# Mutating an antibody Fv against a DUF4258 domain-containing protein

The surface this antibody covered on its target, a DUF4258 domain-containing protein, took in one side of a helix, neighboring strands and a short helical stretch near the C-terminus. Every structure and binding outcome here was predicted by computer, and none was measured.

Target: MVTIRLTRHAEEKLERLKAIGITREKIIDTLSRRKKIREGQKGRKIIHAPLAENLIMRVVYEEIGDEILVITVYPARKERYE

Starting Fv: VH: QVQLQESGPGLVAPSQSLSITCTVSGFSLDEYEVNWVRQPPGKGLEWLGMITGTGSAYYNSALKSRLSISKDNSKSQVFLKMNSLHTDDTARYYCARTSALTMDYWGQGTTLTVSS VL: DIVLTQSPASLSASVGETVTITCRASGNLNGILAWYQQKQGKSPQLLVYYTNQLADGVPSRFSGSGSGTQYSLKINSLQPEDFGSYYCQHDYSYSITFGGGTKLEIK

Binder residues carry HC (heavy chain) or LC (light chain), and unprefixed residues belong to the target. Numbering runs sequentially along each chain, without an antibody numbering scheme. Each candidate was built on the current lead, initially the starting Fv, and compared with it.

## CDR-H3, CDR-L3 and the C-terminal stretch

The first candidate was HC D30E + HC S99T + HC L101V. HC D30 had a backbone hydrogen bond with R58, HC S99 hydrogen-bonded to K13, and HC L101 rested against L55, P75 and A76. It ranked lower. No reliable placement emerged, so the idea that valine fell short of leucine's patch remained a guess.

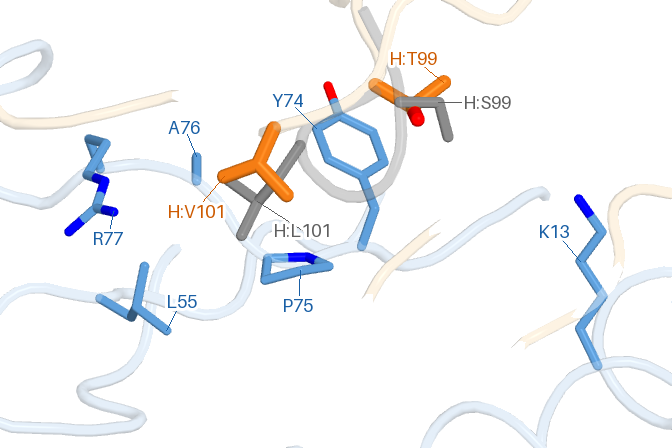
HC L101V and HC S99T near K13, L55 and P75, with old side chains gray, new ones orange and target residues blue. These views use one predicted model apiece and draw its polar contacts as dashes; the text follows the consensus of the predictions, so the two can differ.

HC L101S + LC D91L + LC Y94I replaced that same leucine, an aspartate salt-bridged to R77 and R80, and a tyrosine lying against E79. Predicted binding was far worse, again with an uncertain placement. Removing both a hydrophobic contact and a charge partner for the arginines could explain it.

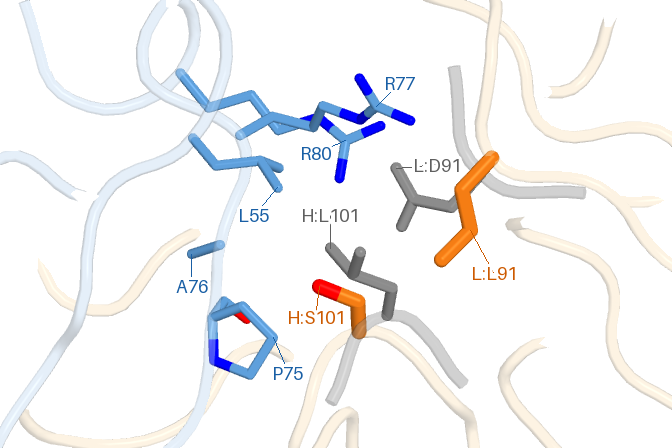
HC L101S and LC D91L, overlaid on the earlier pose, near P75, R77 and R80.

In LC G31N + LC Y92T + LC Y94D, the glycine had no stable contact, LC Y92 grazed R77 and R80, and LC Y94 leaned on E79. The candidate came out ahead in the prediction and became the current lead. LC T92 made a backbone hydrogen bond with R80, as LC S95 lost one. LC D94 only brushed R80, though its charge may have suited the nearby arginines.

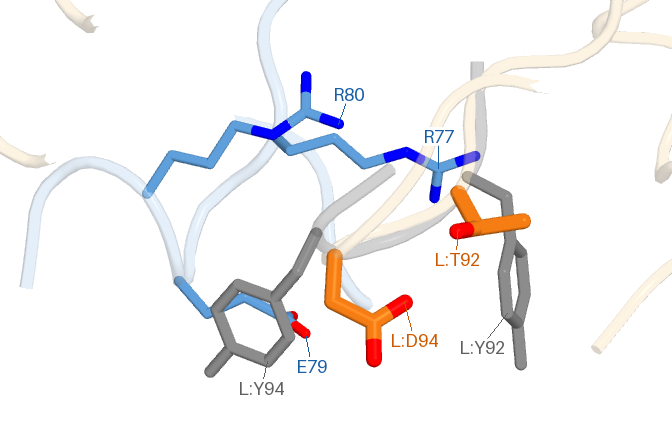
LC Y92T and LC Y94D beside R77, E79 and R80.

Next came HC D30T + LC S93K + LC S95P. HC D30 still had its bond to R58, LC S93 touched E79 and bonded through backbone to R80, and LC S95 skimmed R80. This ranked far higher and was carried forward.

The new residues hardly touched the target, but the Fv settled differently, giving up HC contacts with V60 and Y74. HC Y58 now hydrogen-bonded to the E79 backbone, LC N31 to the A19 backbone, and HC L101 reached R77. LC D94 bridged R77 and R80. Proline may have stiffened CDR-L3 in a useful shape, though no mutation was tested alone.

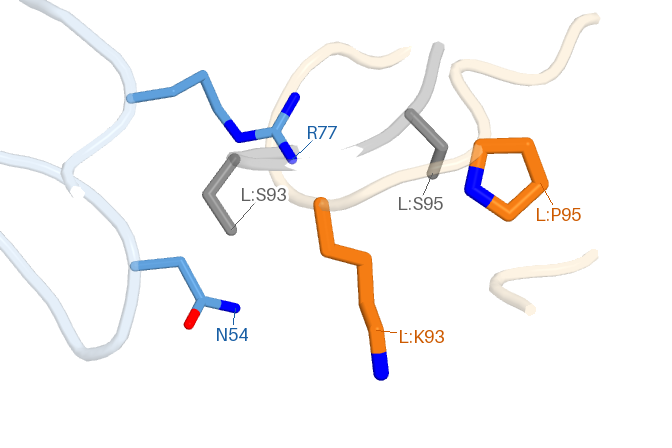
LC S93K and LC S95P near N54 and R77, with the old binder overlaid on the new pose.

HC Y58R + LC Y49L + LC D94F changed a tyrosine contacting E79 and R80, a framework tyrosine that lay against R16 and hydrogen-bonded to it, and the bridging aspartate. It fell far behind in the prediction. HC R58 paired with E79, LC F94 sat against R77 and E79, and LC L49 scarcely reached R16. New salt bridges, including some from HC E33, apparently could not replace what was lost.

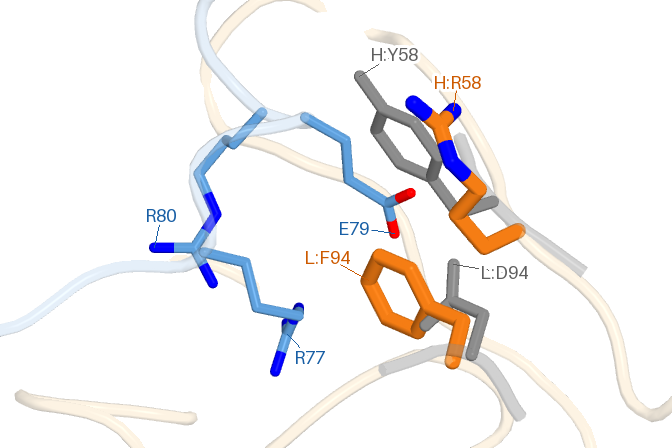
LC D94F and HC Y58R around R77, E79 and R80.

LC D56W + LC T92W + LC D94E altered the salt-bridge partner of R16, a threonine now bonded through backbone to N54, and the aspartate at R77 and R80. It was predicted to bind far worse. LC E94 kept its bridges and LC W92 spread over E53, N54 and L55, but LC W56 only grazed R16. The bulk may have displaced the Fv, which lost the HC A100 contact with P75.

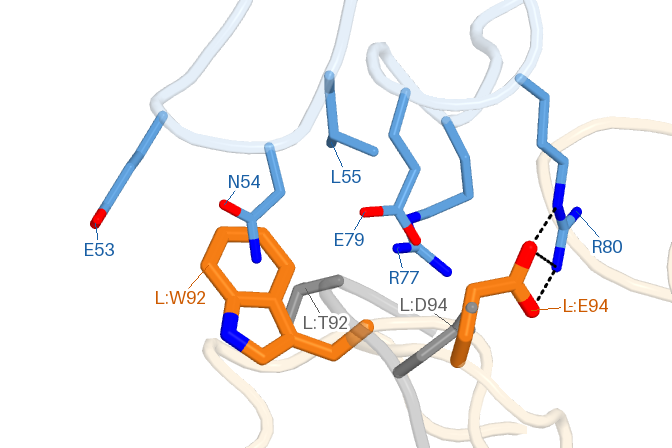
LC D94E and LC T92W with E53, N54, L55, R77 and R80.

## The R16 helix and the P75 patch

LC Y49H + LC Y50F + LC L54P involved the tyrosine on R16, its neighbor covering L17, I20 and P75, and a leucine whose backbone bonded to R16. The candidate ranked far lower. LC H49 still touched R16 without hydrogen-bonding, LC F50 missed P75, and LC P54 made no lasting contact. Proline lacks a backbone NH and restricts the loop, so a weakened hold on R16 was a likely cause.

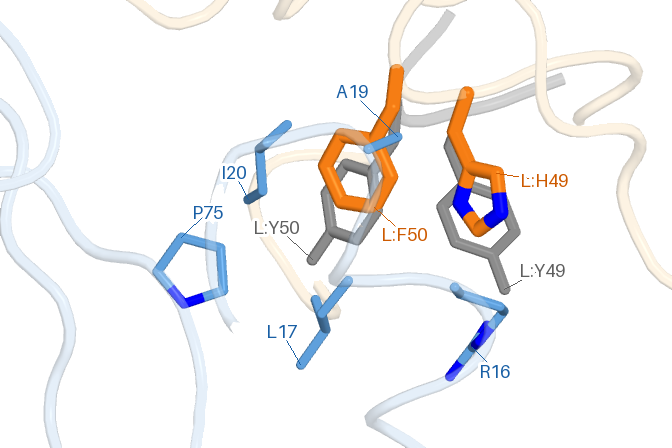
LC Y50F and LC Y49H against R16, L17, I20 and P75.

With HC T30P + HC Y58Q + HC L101I, the old contacts were a light touch on Q41, the tyrosine's hold on E79 and R80, and leucine's on P75, A76 and R77. Modelled binding was worse. HC P30 lost touch, HC Q58 merely brushed R80, and HC I101 missed R77. Losing the ring and moving leucine's branch point probably loosened the fit.

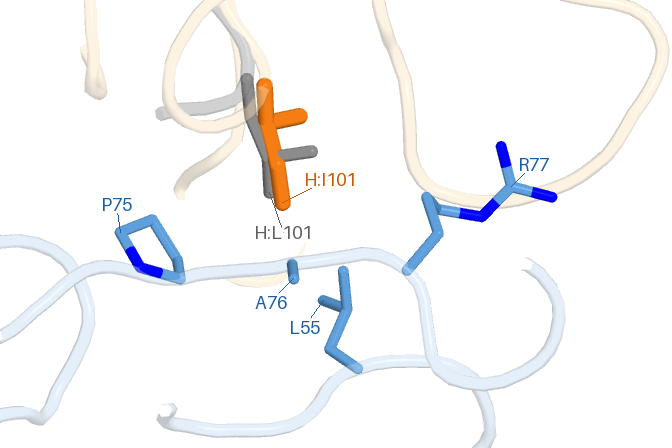
HC L101I beside P75, A76 and R77.

LC N30E + LC N31T + LC D56Y replaced an asparagine skimming I20, A52 and L55, another bonded to A19, and the partner of R16. This came out far behind in the prediction. The Fv moved, LC E30 just reached N54, and neither LC T31 nor LC Y56 held a contact. The lost polar links to the helix may have mattered.

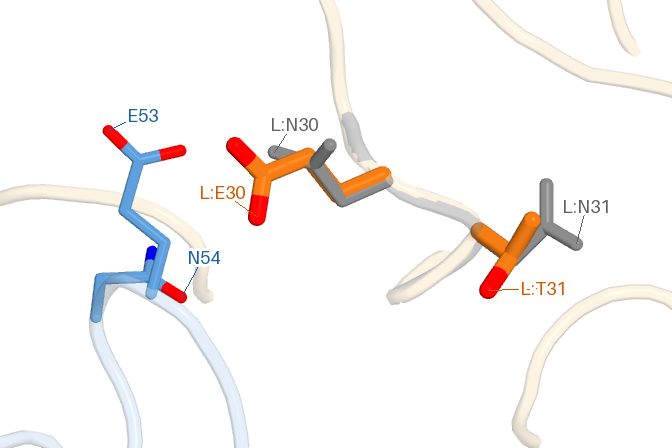
LC N30E and LC N31T near E53 and N54, with the old binder overlaid on the new pose.

HC Y58K + LC Y50H + LC L54D changed the tyrosines at E79/R80 and L17/I20/P75, plus the leucine bonded to R16. It ranked far below the current lead. HC K58 retained only R80, LC H50 only I20, and LC D54 nothing stable. LC Y49 also lost its hydrogen bond. Histidine was probably too small and polar for that hydrophobic patch.

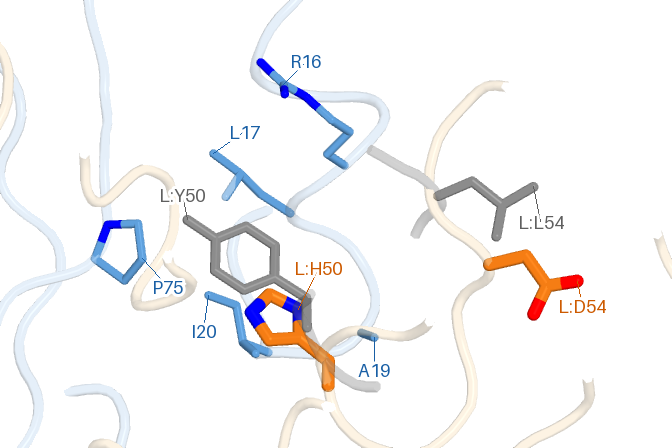
LC Y50H and LC L54D near R16, L17, I20 and P75.

In HC A100M + HC L101Y + LC K93M, the alanine had touched P75, the leucine P75 through R77, and the lysine had grazed N54 and R77. Binding was predicted to be far worse. HC M100 reached R16, L17 and I20, HC Y101 met I20, L55 and P75, and LC M93 brushed R77. The larger CDR-H3 residues seemed to crowd out the light chain, which lost contacts with L17, A19 and I20.

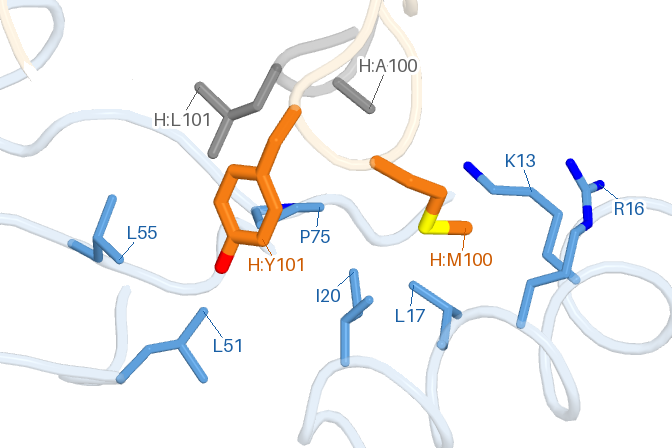
HC L101Y and HC A100M among R16, L17, I20, L55 and P75.

## The arginine contacts at both ends

HC Y58W + LC N52D + LC D94G swapped the tyrosine at E79 and R80, an asparagine glancing off A19, and the bridging aspartate. It ranked lower. In a rearranged complex, HC W58 covered E79 and R80 without the hydrogen bond, LC D52 lost contact, and LC G94 offered only a backbone bond to R77. The missing charge and hydroxyl were plausible costs.

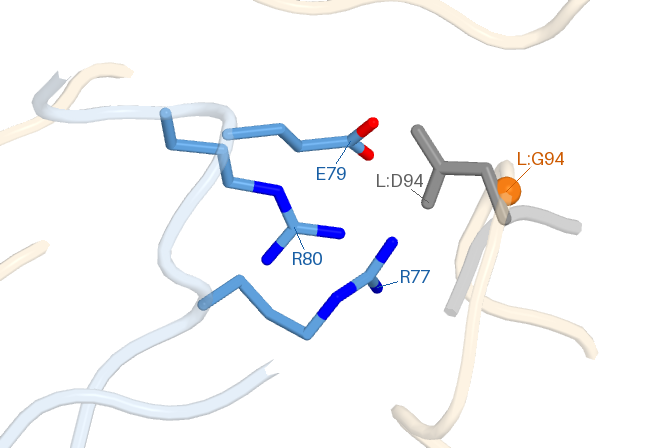
LC D94G near R77, E79 and R80.

HC Y58S + LC D91Y + LC K93R took away the same tyrosine, an aspartate paired with R77, and the lysine near N54 and R77. The prediction put it far behind. The Fv shifted, and HC S58 and LC R93 made only faint contacts. LC Y91 lay against R77 and hydrogen-bonded to R80, but presumably could not substitute for a negative charge.

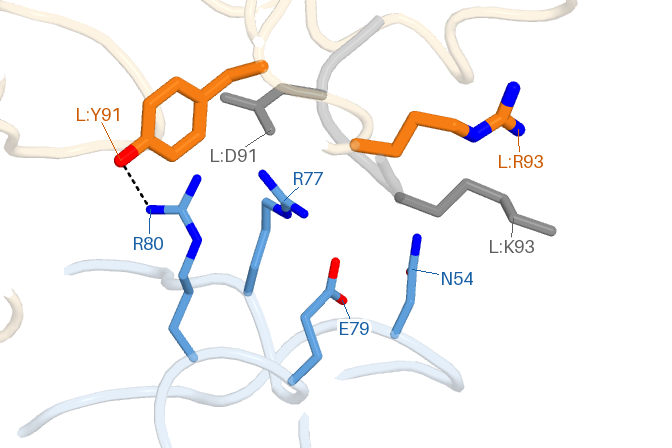
LC D91Y and LC K93R around N54, R77, E79 and R80.

LC Y49V + LC L54N + LC I96F changed a tyrosine and a leucine that both bonded to R16, and an isoleucine at the edge of R77. It ranked far lower. LC N54 preserved the backbone bond, while LC V49 hardly met R16 and LC F96 skimmed R80. Valine, with neither ring nor hydroxyl, was a likely contributor.

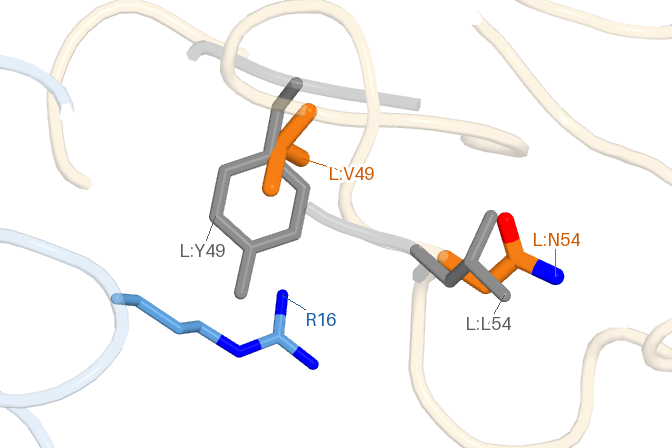
LC Y49V and LC L54N beside R16.

For HC Y58N + HC A100V + LC Y50N, the original residues contacted E79/R80, P75 and L17/I20/P75, respectively. Predicted binding was worse. HC N58 grazed R80, HC V100 moved to I20, and LC N50 touched A19 and I20, bonding to the A19 backbone. The repositioned Fv also lost HC L101 contacts with A76 and R77, suggesting a poorer fit around P75.

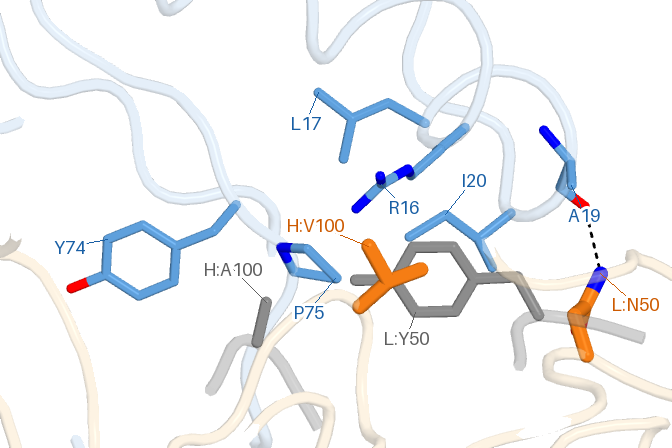
LC Y50N and HC A100V near L17, A19, I20 and P75.

LC Q53N + LC K93S + LC D94Y shortened a glutamine resting on R16 and the loosely engaged lysine, and replaced the bridging aspartate. It came out far behind in the prediction. The Fv moved, and the shorter side chains only brushed R16 and R77. LC Y94 touched E79 and hydrogen-bonded to R80, but the lost salt bridges probably counted for more.

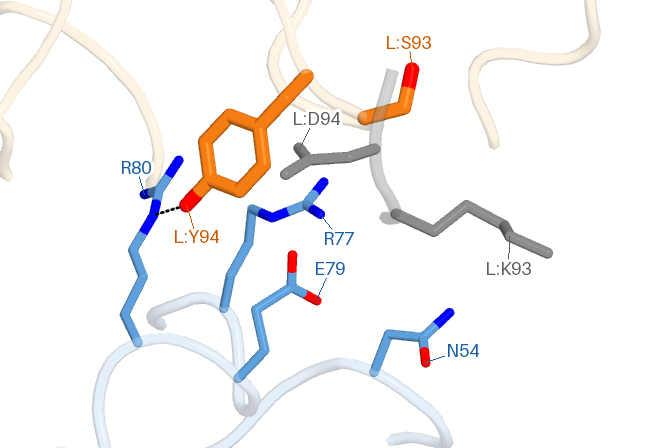
LC Q53N's companion mutations, LC D94Y and LC K93S, near N54, R77, E79 and R80.

## CDR-L1 and CDR-L2

In LC N30Y + LC T51A + LC N52S, LC N30 had skimmed I20, A52 and L55, LC T51 had no stable contact, and LC N52 grazed A19. The candidate ranked higher and became the current lead. LC Y30 settled against A52 and L55, while contacts at the other sites were unchanged. Covering that hydrophobic spot was the likeliest explanation, though it was not isolated.

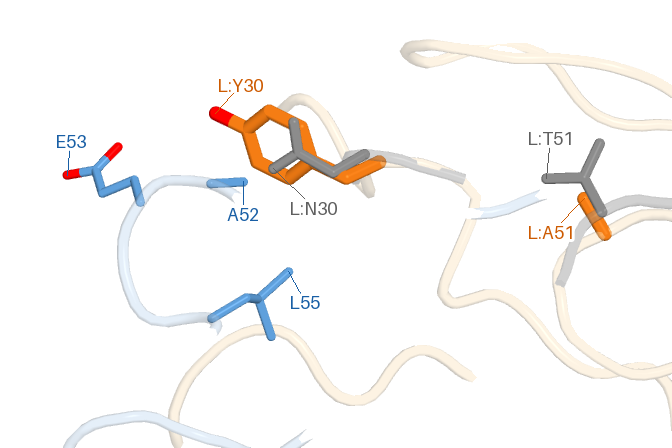
LC N30Y and LC T51A near A52, E53 and L55.

LC Y50F + LC Q53K + LC T92V changed the tyrosine over L17, I20 and P75, a glutamine now against R16 and A19, and a threonine lightly touching N54, L55 and R77. It ranked about level, so the current lead stayed. LC F50 kept the patch and added R16, suggesting the hydroxyl was dispensable. LC V92 gained a backbone bond to R77, but LC K53 lost A19 and the LC D56 salt bridge disappeared, so gains and losses may have cancelled.

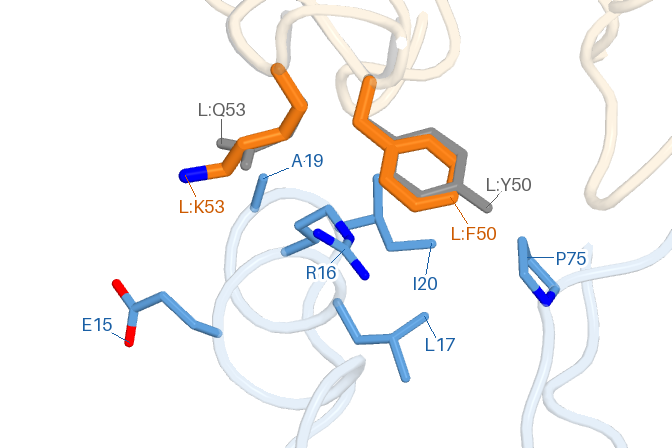
LC Y50F and LC Q53K against R16, L17, A19, I20 and P75.

## The whole interface

The best design carried HC D30T + LC N30Y + LC G31N + LC T51A + LC N52S + LC Y92T + LC S93K + LC Y94D + LC S95P. It was predicted to bind far better than the starting Fv, with a confidently modelled interface.

Final Fv: VH: QVQLQESGPGLVAPSQSLSITCTVSGFSLTEYEVNWVRQPPGKGLEWLGMITGTGSAYYNSALKSRLSISKDNSKSQVFLKMNSLHTDDTARYYCARTSALTMDYWGQGTTLTVSS VL: DIVLTQSPASLSASVGETVTITCRASGNLYNILAWYQQKQGKSPQLLVYYASQLADGVPSRFSGSGSGTQYSLKINSLQPEDFGSYYCQHDTKDPITFGGGTKLEIK

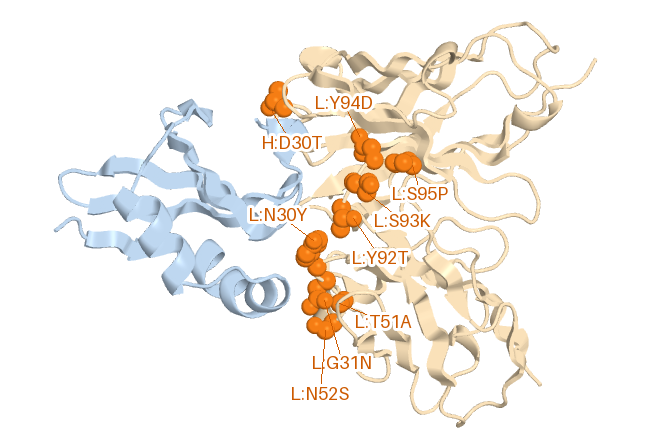
The final complex, with the target pale blue, the binder pale orange and mutated side chains as orange spheres.

Since mutations came in groups, preferences at single positions were inferences. Around R77 and R80, the predictions favored aspartates at LC 91 and LC 94, despite nearby E79, and tyrosine at HC 58 to cover R80 and bond to the E79 backbone. At R16 they favored LC Y49, the LC L54 backbone and an acidic LC D56.

The hydrophobic surface was best served by a small HC A100 and HC L101 at P75, tyrosine or phenylalanine at LC 50 over L17 and I20, and LC Y30 on A52 and L55, with LC N31 bonding to A19. The predictions argued against enlarging the CDR-H3 tip, removing the acidic partners of the arginines, or replacing HC Y58 and LC Y49, even when new contacts appeared elsewhere.